Designing a minibinder against GDP-mannose pyrophosphatase

This site on GDP-mannose pyrophosphatase from Verrucomicrobiota poses a mixed chemical problem: aromatic and aliphatic side chains lie near charged ones. A binder has to cover greasy surfaces while giving polar groups partners in place of the water it displaces. All structures and binding effects here are computed, not measured.

Target sequence: MECPVFDLVSRRLRHPVRGTEGDFYILKTRDWVNVIPVTSEFEVVMVRQYRFGIEESSWEIPGGIMDAGEDPVVAAERELREETGYVARASRLIGGVAANPAILNNRCHFVWAEGVTLESAVEWDEHEEIEVRLFPIDEVYAMAHRGEIKHSLVVAALFQFYPQWEKIKGRRRS

Starting binder, 78 residues: HHHHDGGEDTMEILLELYEEMQELIKKIEKKFGADDPKAIQLIAALQFAFAMMEGSKGKLAKSFAELMEQVLKIVENS

The two are predicted to dock like this:
């Protein structure tokens, strides 16, 4: 029997001071992954994503739901390839957050994919072309600071990547 | 049910499910009141699940529909 991807469960809780009781819902779901795919020229491969709640598109990093039992680095590289056609030279887990700890039980894992290149042996269909673009890393941070990156998990991933970018910039300046 | 139009378009699937979710949200609000903590939590769960389905390019459409059925049962049995 397969477990459902979305499993809404209830808990009965008692307030520790007031003693009142109430039902509380938790949405149990699989972990998520976001990948920060960086080229040898220090550009981020980004995808354009329409979001119904804000009725607009914005630039995001690739990502998706993890399969049951899947390693986050494996999931990140799979999602990167599926969404953009890019493959990584090397990847590593750099962090994560609870996506929404008020109601979700899952984590979003952040993976840095290094030296990414477009797989040259594969011809891509038309819809893949219009949804992928490269941005210099400094421009991505400027976009985030101006509020042009609308998805909070993308901003969180960029926040946790920043120490790595600072190290890279330090080496380039030396 | 008329969710299929003979073609595969992720945006069309997402739009159909979004509209169904909005109708379910209206039922939740009518049943419990928009300010009720149960209503707020059920709506939040639906909205976060939809965001995951959006980000997966619709791959979770069946799972999302199943979640909506689960929520509808909660509304009807309350």
């Amino acid at each position: 029997m397969e477990c459902p991807v979305f499993d809404l469960v209830s808990r009965r809780l008692r307030h520790p001071v007031r003693g009142t009781e109430g039902d509380f819902y938790i949405l149990k779901t699989r972990d998520w992954v976001n990948v920060i795919p960086v080229t040898s020229e220090f550009e981020v491969v980004m995808v354009r994503q329409y979001r119904f709640g804000i009725e607009e598109s914005s630039w995001e990093i690739p990502g998706g739901i993890m399969d049951a039992g899947e390693d986050p680095v494996v999931a990140a590289e799979r999602e990167l390839r599926e969404e953009t056609g890019y493959v990584a030279r090397a990847s590593r887990l750099i962090g994560g957050v609870a996506a929404n700890p008020a109601i979700l039980n899952n984590r979003c894992h952040f993976v840095w994919a290094e030296g990414v290149t477009l797989e040259s042996a594969v011809e891509w269909d038309e819809h893949e072309e219009i949804e992928v673009r490269l941005f210099p890393i400094d421009e991505v941070y400027a976009m985030a600071h101006r509020g042009e990156i609308k998805h909070s998990l993308v901003v969180a991933a960029l926040f946790q990547f920043y120490p790595q970018w600072e190290k890279i910039k330090g080496r380039r300046r030396s | 049910h008329h969710h299929h139009d003979g073609g595969e378009d992720t945006m069309e699937i997402l739009l159909e499910l979004y509209e169904e979710m909005q109708e379910l949200i209206k039922k939740i609000e009518k049943k419990f009141g928009a300010d009720d903590p149960k209503a707020i939590q059920l709506i939040a769960a639906l909205q976060f699940a939809f965001a995951m389905m959006e980000g997966s390019k619709g791959k979770l459409a069946k799972s999302f529909a199943e979640l909506m059925e689960q929520v509808l049962k909660i509304v009807e049995n309350s």

Each round mutates the binder and is compared with the working design, the best so far. Mutations carry forward only where stated.

Round 1. What happens with Ala49 to Leu in helix 2 and Leu60 to Gly in helix 3?

Result: Predicted affinity is much lower. Leu49 keeps target Phe6 and adds Leu27, Thr29 and Leu104, but Gly60 loses target Ile65 and only grazes Phe6. The binder shifts, and its Gln41 loses a hydrogen bond to target Tyr25. Redistributing bulk probably disturbs how the helices sit.

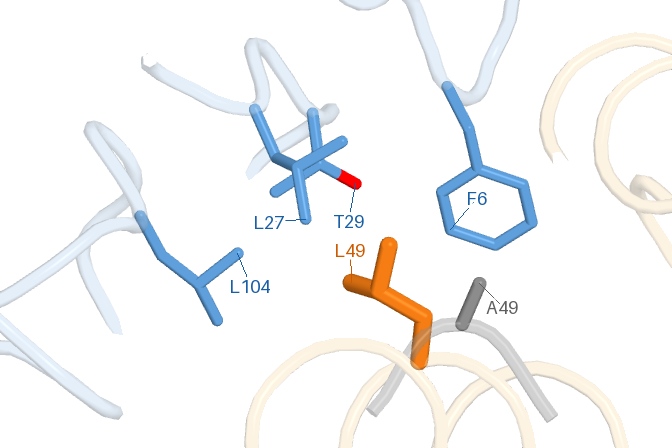
Ala49 to Leu, with the old side chain gray, the new one orange, and target Phe6, Leu27, Thr29 and Leu104 blue. Each close-up shows one of several predicted models, with close polar atoms joined by dashes; some don't hold up in repeat predictions, and the text doesn't count them.

Round 2. How do Ile13 to Glu in helix 1 and Lys57 to Gly in a loop fare?

Result: The modelled interface deteriorates. Position 13 has no steady target contact in either form, while Gly57 gives up lysine's hydrogen bond to target Gln49. That loss, or a floppier loop, may be responsible.

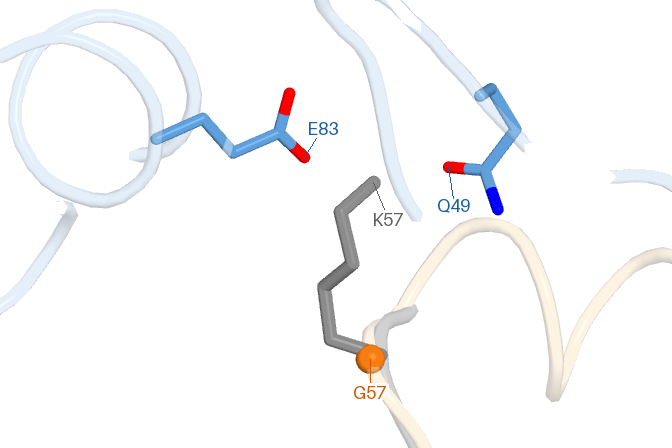
Lys57 to Gly, with target Gln49 and Glu83.

Round 3. What follows from Leu14 to Val in helix 1 and Leu67 to Val in helix 3?

Result: The predicted effect is strongly negative, and no reliable binding arrangement emerges. Leu14 ordinarily rests against target Phe52, and Leu67 against target Phe6 and Leu27. Valine is shorter and less suited to helices, so it may weaken both patches.

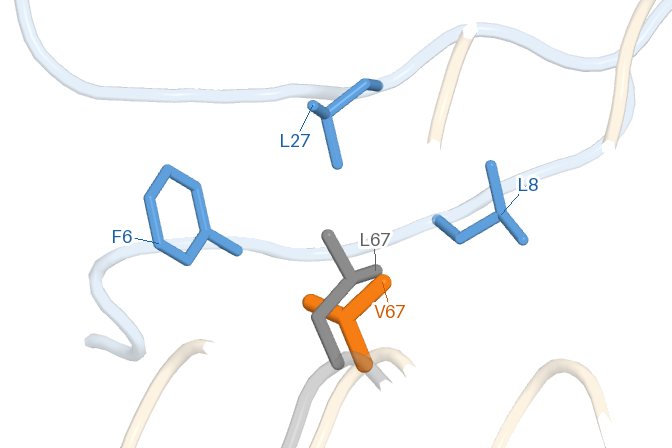
Leu67 to Val, with target Phe6, Leu8 and Leu27.

Round 4. What do Gln41 to Tyr and Ala45 to Val, both in helix 2, do?

Result: The modelled interface deteriorates sharply. Val45 keeps target Leu27 and adds Leu8. Tyr41 lies against target Phe24, Tyr25 and Ile103, but lacks glutamine's hydrogen bond to the Tyr25 backbone. Losing that bond may outweigh the extra nonpolar contact.

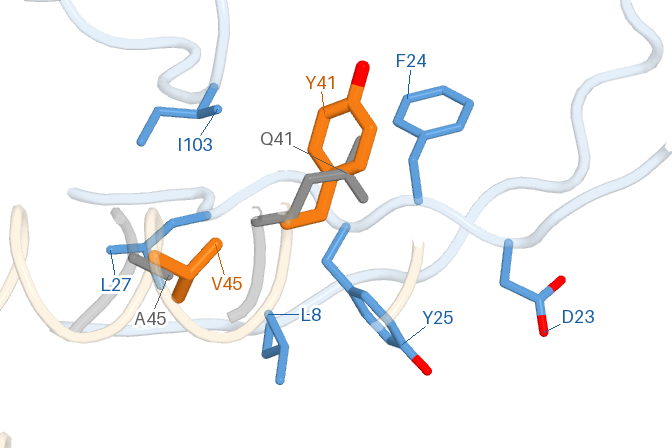
Gln41 to Tyr and Ala45 to Val, with target Leu8, Phe24, Tyr25, Leu27 and Ile103.

Round 5. What about Lys59 to Thr and Leu67 to Met in helix 3?

Result: Predicted affinity is lower. Met67 preserves contact with target Phe6 and Leu27. Short, neutral Thr59 escapes the like charge of target Arg78 but forfeits salt bridges to Glu79 and Glu82, apparently a poor trade.

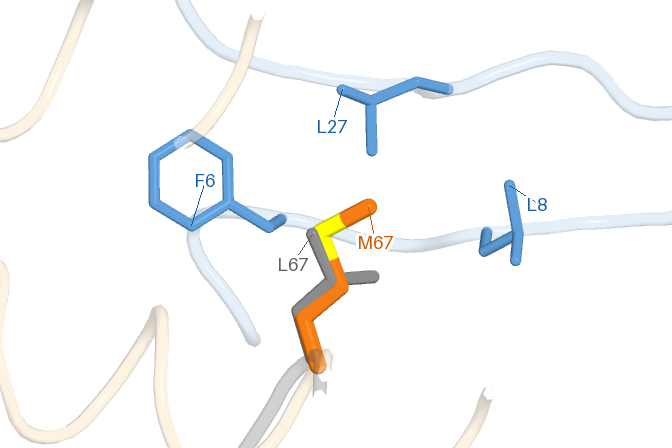
Leu67 to Met, with target Phe6, Leu8 and Leu27.

Round 6. How does the design respond to Ala49 to Gly in helix 2 and Ser63 to Thr in helix 3?

Result: Predicted affinity is far lower, and the binder cannot be placed with confidence. Both original residues touch target Phe6, and Ser63 also meets target Val5. Glycine may loosen its helix, while branched threonine may crowd a close fit.

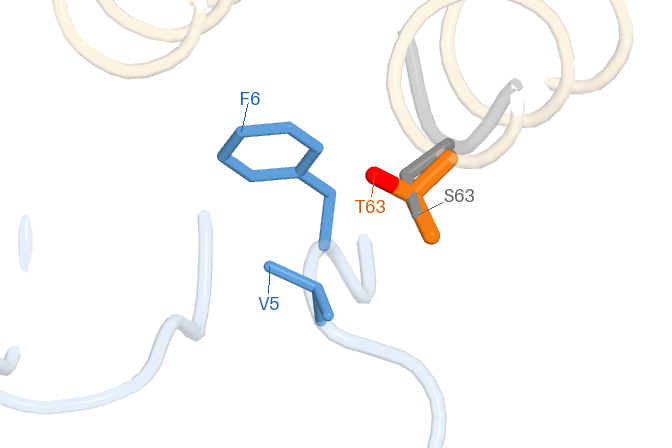
Ser63 to Thr, with target Val5 and Phe6.

Round 7. What comes of Glu54 to His in helix 2 and Lys57 to Arg in the loop?

Result: The predicted effect is strongly negative. His54 hydrogen-bonds to the target backbone at Tyr50 instead of Phe52 and loses glutamate's salt bridge to target Arg51. Arg57 touches target Ile130 but drops the bond to Gln49. Binder Ala51 and Lys59 also lose polar contacts, suggesting a wider network is disturbed.

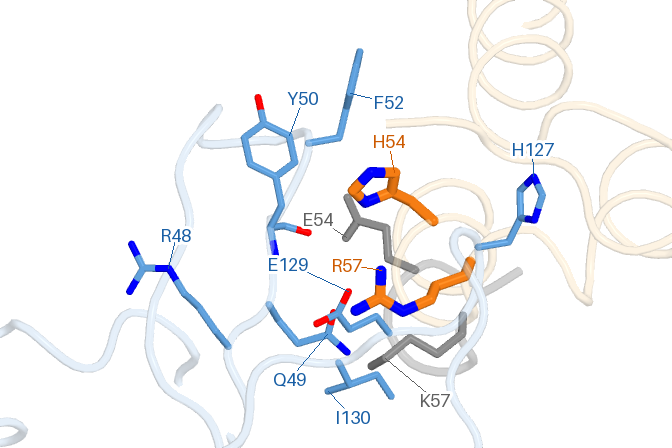
Glu54 to His and Lys57 to Arg, with target Gln49, Tyr50, Phe52 and Ile130.

Round 8. What is the effect of Ala49 to Trp and Met52 to Trp in helix 2?

Result: The modelled interface deteriorates severely, leaving no trustworthy complex. In the working design, Ala49 abuts target Phe6, and flexible Met52 fits among target Phe6, Thr29, Trp32 and Ile65. There is probably too little room for both rigid indole rings.

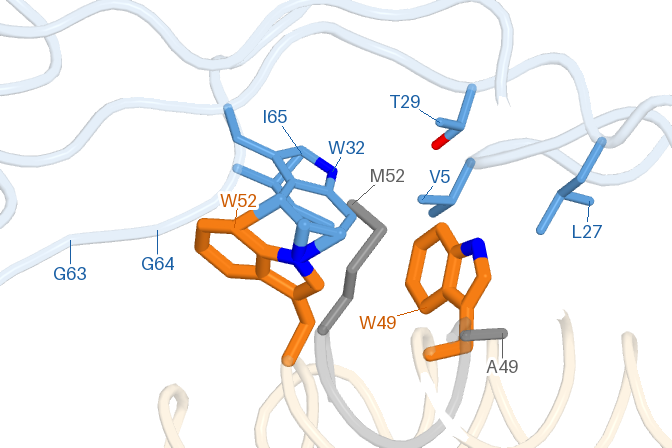
Ala49 to Trp and Met52 to Trp, with target Leu27, Thr29, Trp32 and Ile65.

Round 9. How do Leu15 to Lys in helix 1 and Ile74 to Val in helix 3 fare?

Result: Predicted affinity is higher, and both mutations enter the working design. Lys15 still touches target Phe52, and Val74 target Tyr25. Elsewhere, binder Leu42 gains target Leu8, and binder Gln70 adds a hydrogen bond to the target's Phe6 backbone. A subtle resettling may explain the gain.

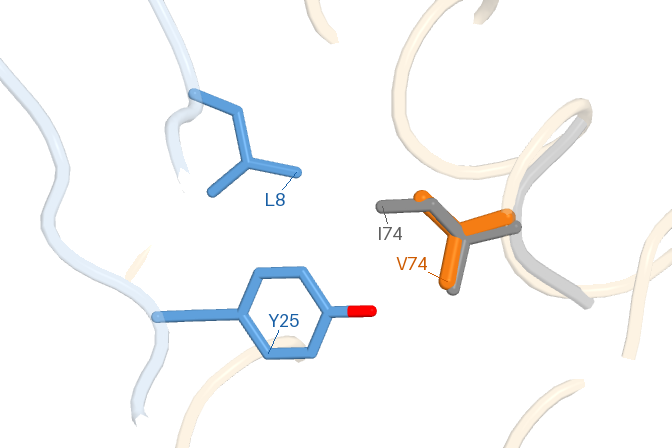
Ile74 to Val, with target Leu8 and Tyr25.

Round 10. What happens with Lys15 to Glu in helix 1 and Phe64 to Pro in helix 3?

Result: The predicted effect is strongly negative, with no dependable placement of the binder. Phe64 only brushes target Phe6, so proline more likely harms the helix than a key contact. Reversing the charge beside target Phe52 could also contribute.

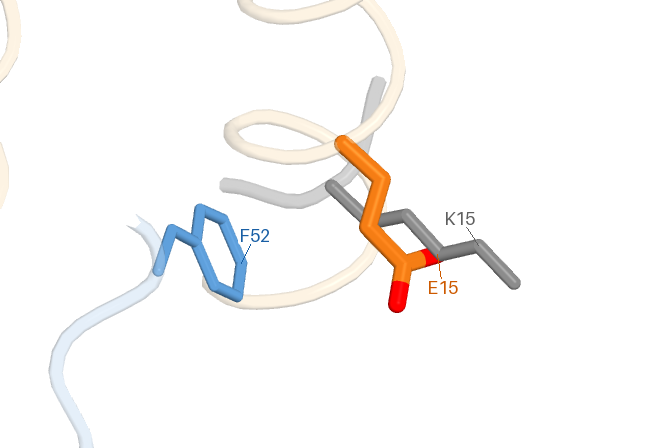
Lys15 to Glu, with target Phe52.

Round 11. What do Phe50 to Leu and Glu54 to Ile in helix 2 do?

Result: Predicted affinity is much lower, and the binding geometry is uncertain. Both original residues lean on target Phe52. Isoleucine cannot reproduce glutamate's salt bridge to target Arg51 or its side-chain hydrogen bond, a plausible cost.

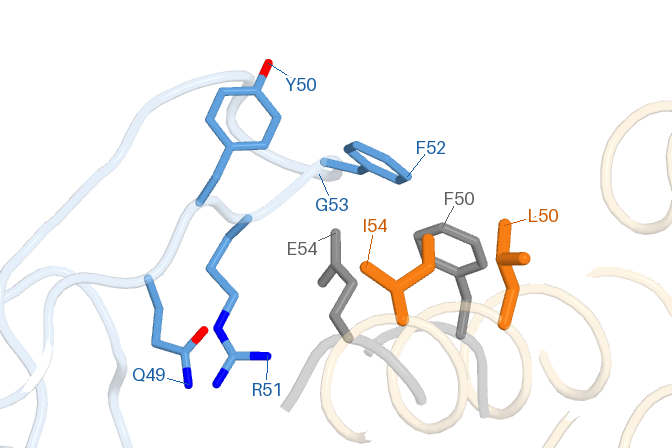
Phe50 to Leu and Glu54 to Ile, with target Gln49 through Gly53.

Round 12. What follows from Ala45 to Ile and Ala51 to Asp in helix 2?

Result: The modelled interface improves, and both mutations are kept. Where Ala45 meets only target Leu27, Ile45 also reaches Leu8, Tyr25, Ile26 and Ile103. Asp51 retains its backbone hydrogen bond to target Arg51, adds a salt bridge to it, and hydrogen-bonds to target His151. Fuller hydrophobic filling, charge pairing or both could be responsible.

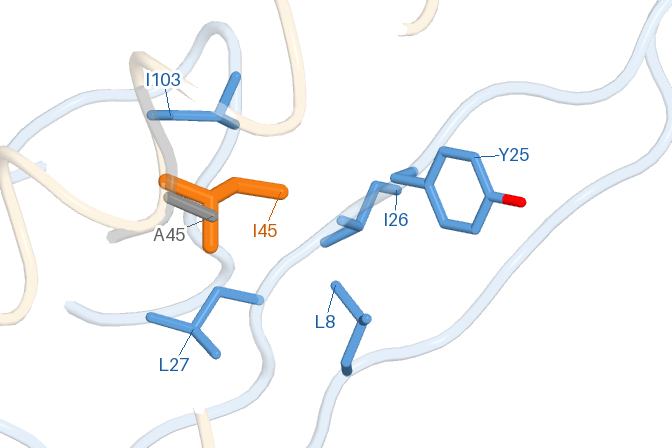
Ala45 to Ile, with target Leu8, Tyr25, Ile26, Leu27 and Ile103.

Round 13. What about Lys38 to Arg and Phe48 to Ala in helix 2?

Result: The predicted effect is positive, and both carry forward. Arg38 lies against target Tyr25, as lysine does. Ala48 keeps target Leu104 but gives up Ala99 and Asn100. These contacts do not explain the improvement.

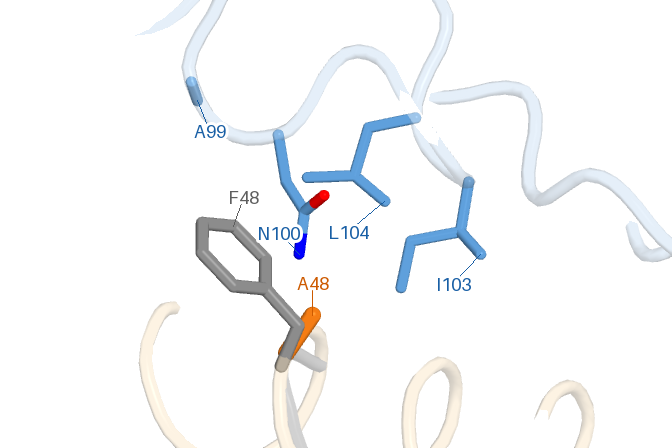
Phe48 to Ala, with target Ala99, Asn100, Ile103 and Leu104.

Round 14. How does the design respond to Lys57 to Val in the loop and Val71 to Arg in helix 3?

Result: Predicted affinity is far lower. Lys57 by now hydrogen-bonds to target Gln49, pairs with Glu83 and touches Ile130; valine does none of this. Position 71 only skims the target in either form, making the lost lysine the likelier cause.

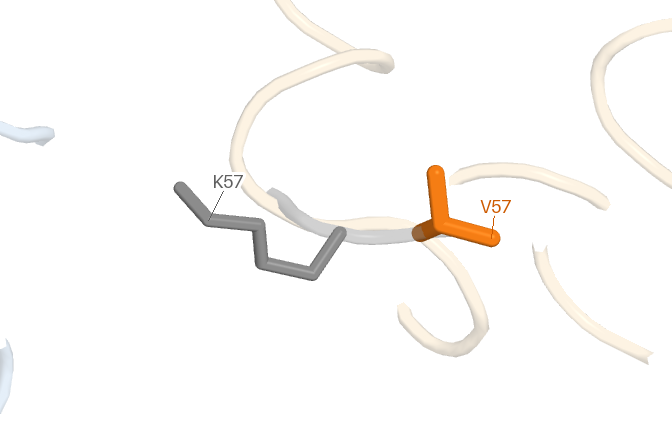
Lys57 to Val, with the old binder overlaid on the new pose and no target residue near enough to draw.

Round 15. What comes of Phe50 to Val and Glu54 to Leu in helix 2?

Result: The modelled interface deteriorates greatly. Both still touch target Phe52, but Leu54 loses the salt bridge to target Arg51 and the hydrogen bonds to Gln49 and Phe52. Binder Leu14 and Lys15 also let go of that phenylalanine. Nonpolar contact seems a poor substitute for the polar network.

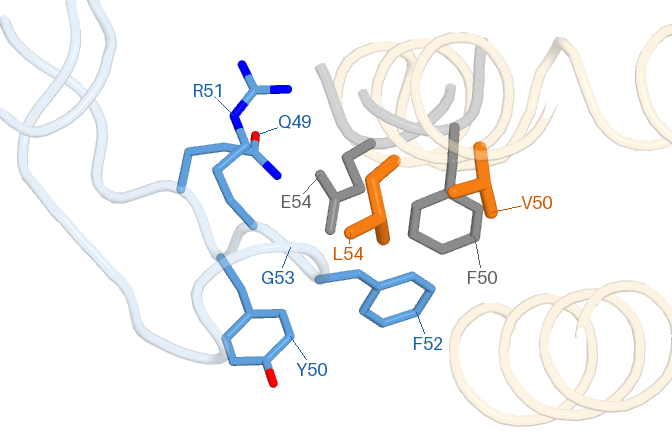
Phe50 to Val and Glu54 to Leu, with target Gln49 through Gly53.

Round 16. What is the effect of Ala49 to Ile in helix 2 and Leu60 to Val in helix 3?

Result: Predicted affinity is lower. Ile49 adds target Leu27, but Val60 loses target Val5 and Ile65, keeping only Phe6. Binder Ile45, Ala48 and Met52 also shed contacts. As in round 1, enlarging position 49 while shrinking position 60 appears to spoil the fit.

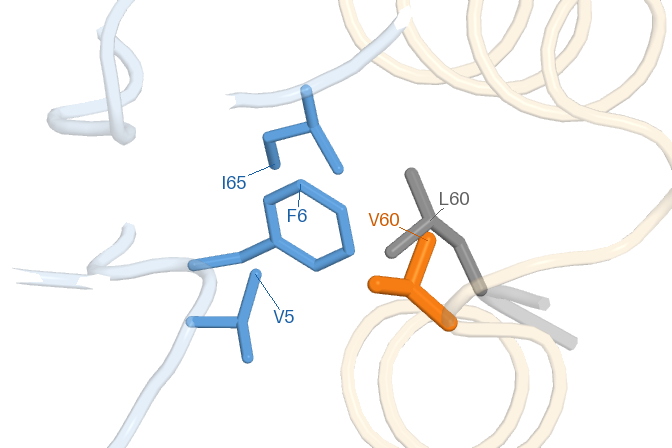
Leu60 to Val, with target Val5, Phe6 and Ile65.

Round 17. How do Leu42 to His and Ala49 to Val in helix 2 fare?

Result: The predicted effect is negative. His42 keeps target Tyr25 but loses Leu8, while Val49 still meets only target Phe6. Binder Gln70 loses its hydrogen bonds to the target backbone. Histidine's polarity or valine's bulk may unseat the neighboring helix.

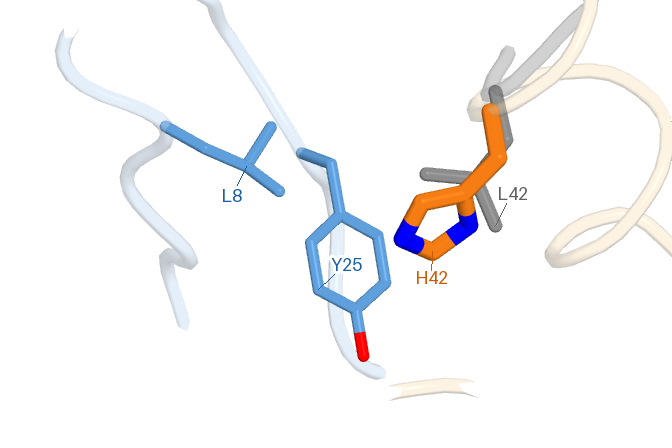
Leu42 to His, with target Leu8 and Tyr25.

The best design overall comes from round 13 and carries Leu15 to Lys, Lys38 to Arg, Ala45 to Ile, Phe48 to Ala, Ala51 to Asp and Ile74 to Val. Its predicted affinity is far higher than the starting binder's, and its interface is modelled with confidence.

Final sequence: HHHHDGGEDTMEILKELYEEMQELIKKIEKKFGADDPRAIQLIAILQAAFDMMEGSKGKLAKSFAELMEQVLKVVENS

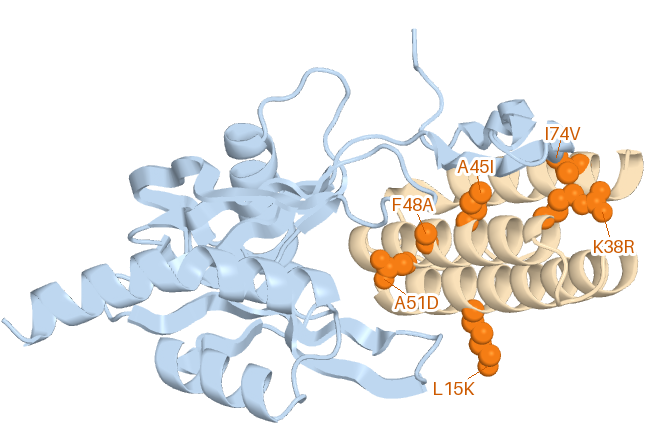
The final complex, with the target pale blue, the binder pale orange and side chains that differ from the start as orange spheres.

Because mutations come in pairs, preferences at single positions are inferences. Over the target's hydrophobic patch around Phe6, Leu8, Tyr25 and Leu27, the predictions favor nonpolar binder side chains: Leu42, Ile45, Met52, Leu60 and Leu67, with small Ala49 and Ser63 between them. Binder Gln41 and Gln70 add hydrogen bonds to the target backbone, and alanine suffices at position 48. Target Phe52 forms another nonpolar anchor, surrounded by binder Met11, Leu14, Lys15, Tyr18 and Phe50.

The predictions also favor matched charges: binder Asp51 and Glu54 at target Arg51, binder Lys57 at target Glu83, and binder Lys59 at target Glu79 and Glu82. They disfavor removing the charges at positions 54, 57 and 59, shortening the leucines at 14, 60 and 67, replacing Ala49, and putting glycine or proline into the helices.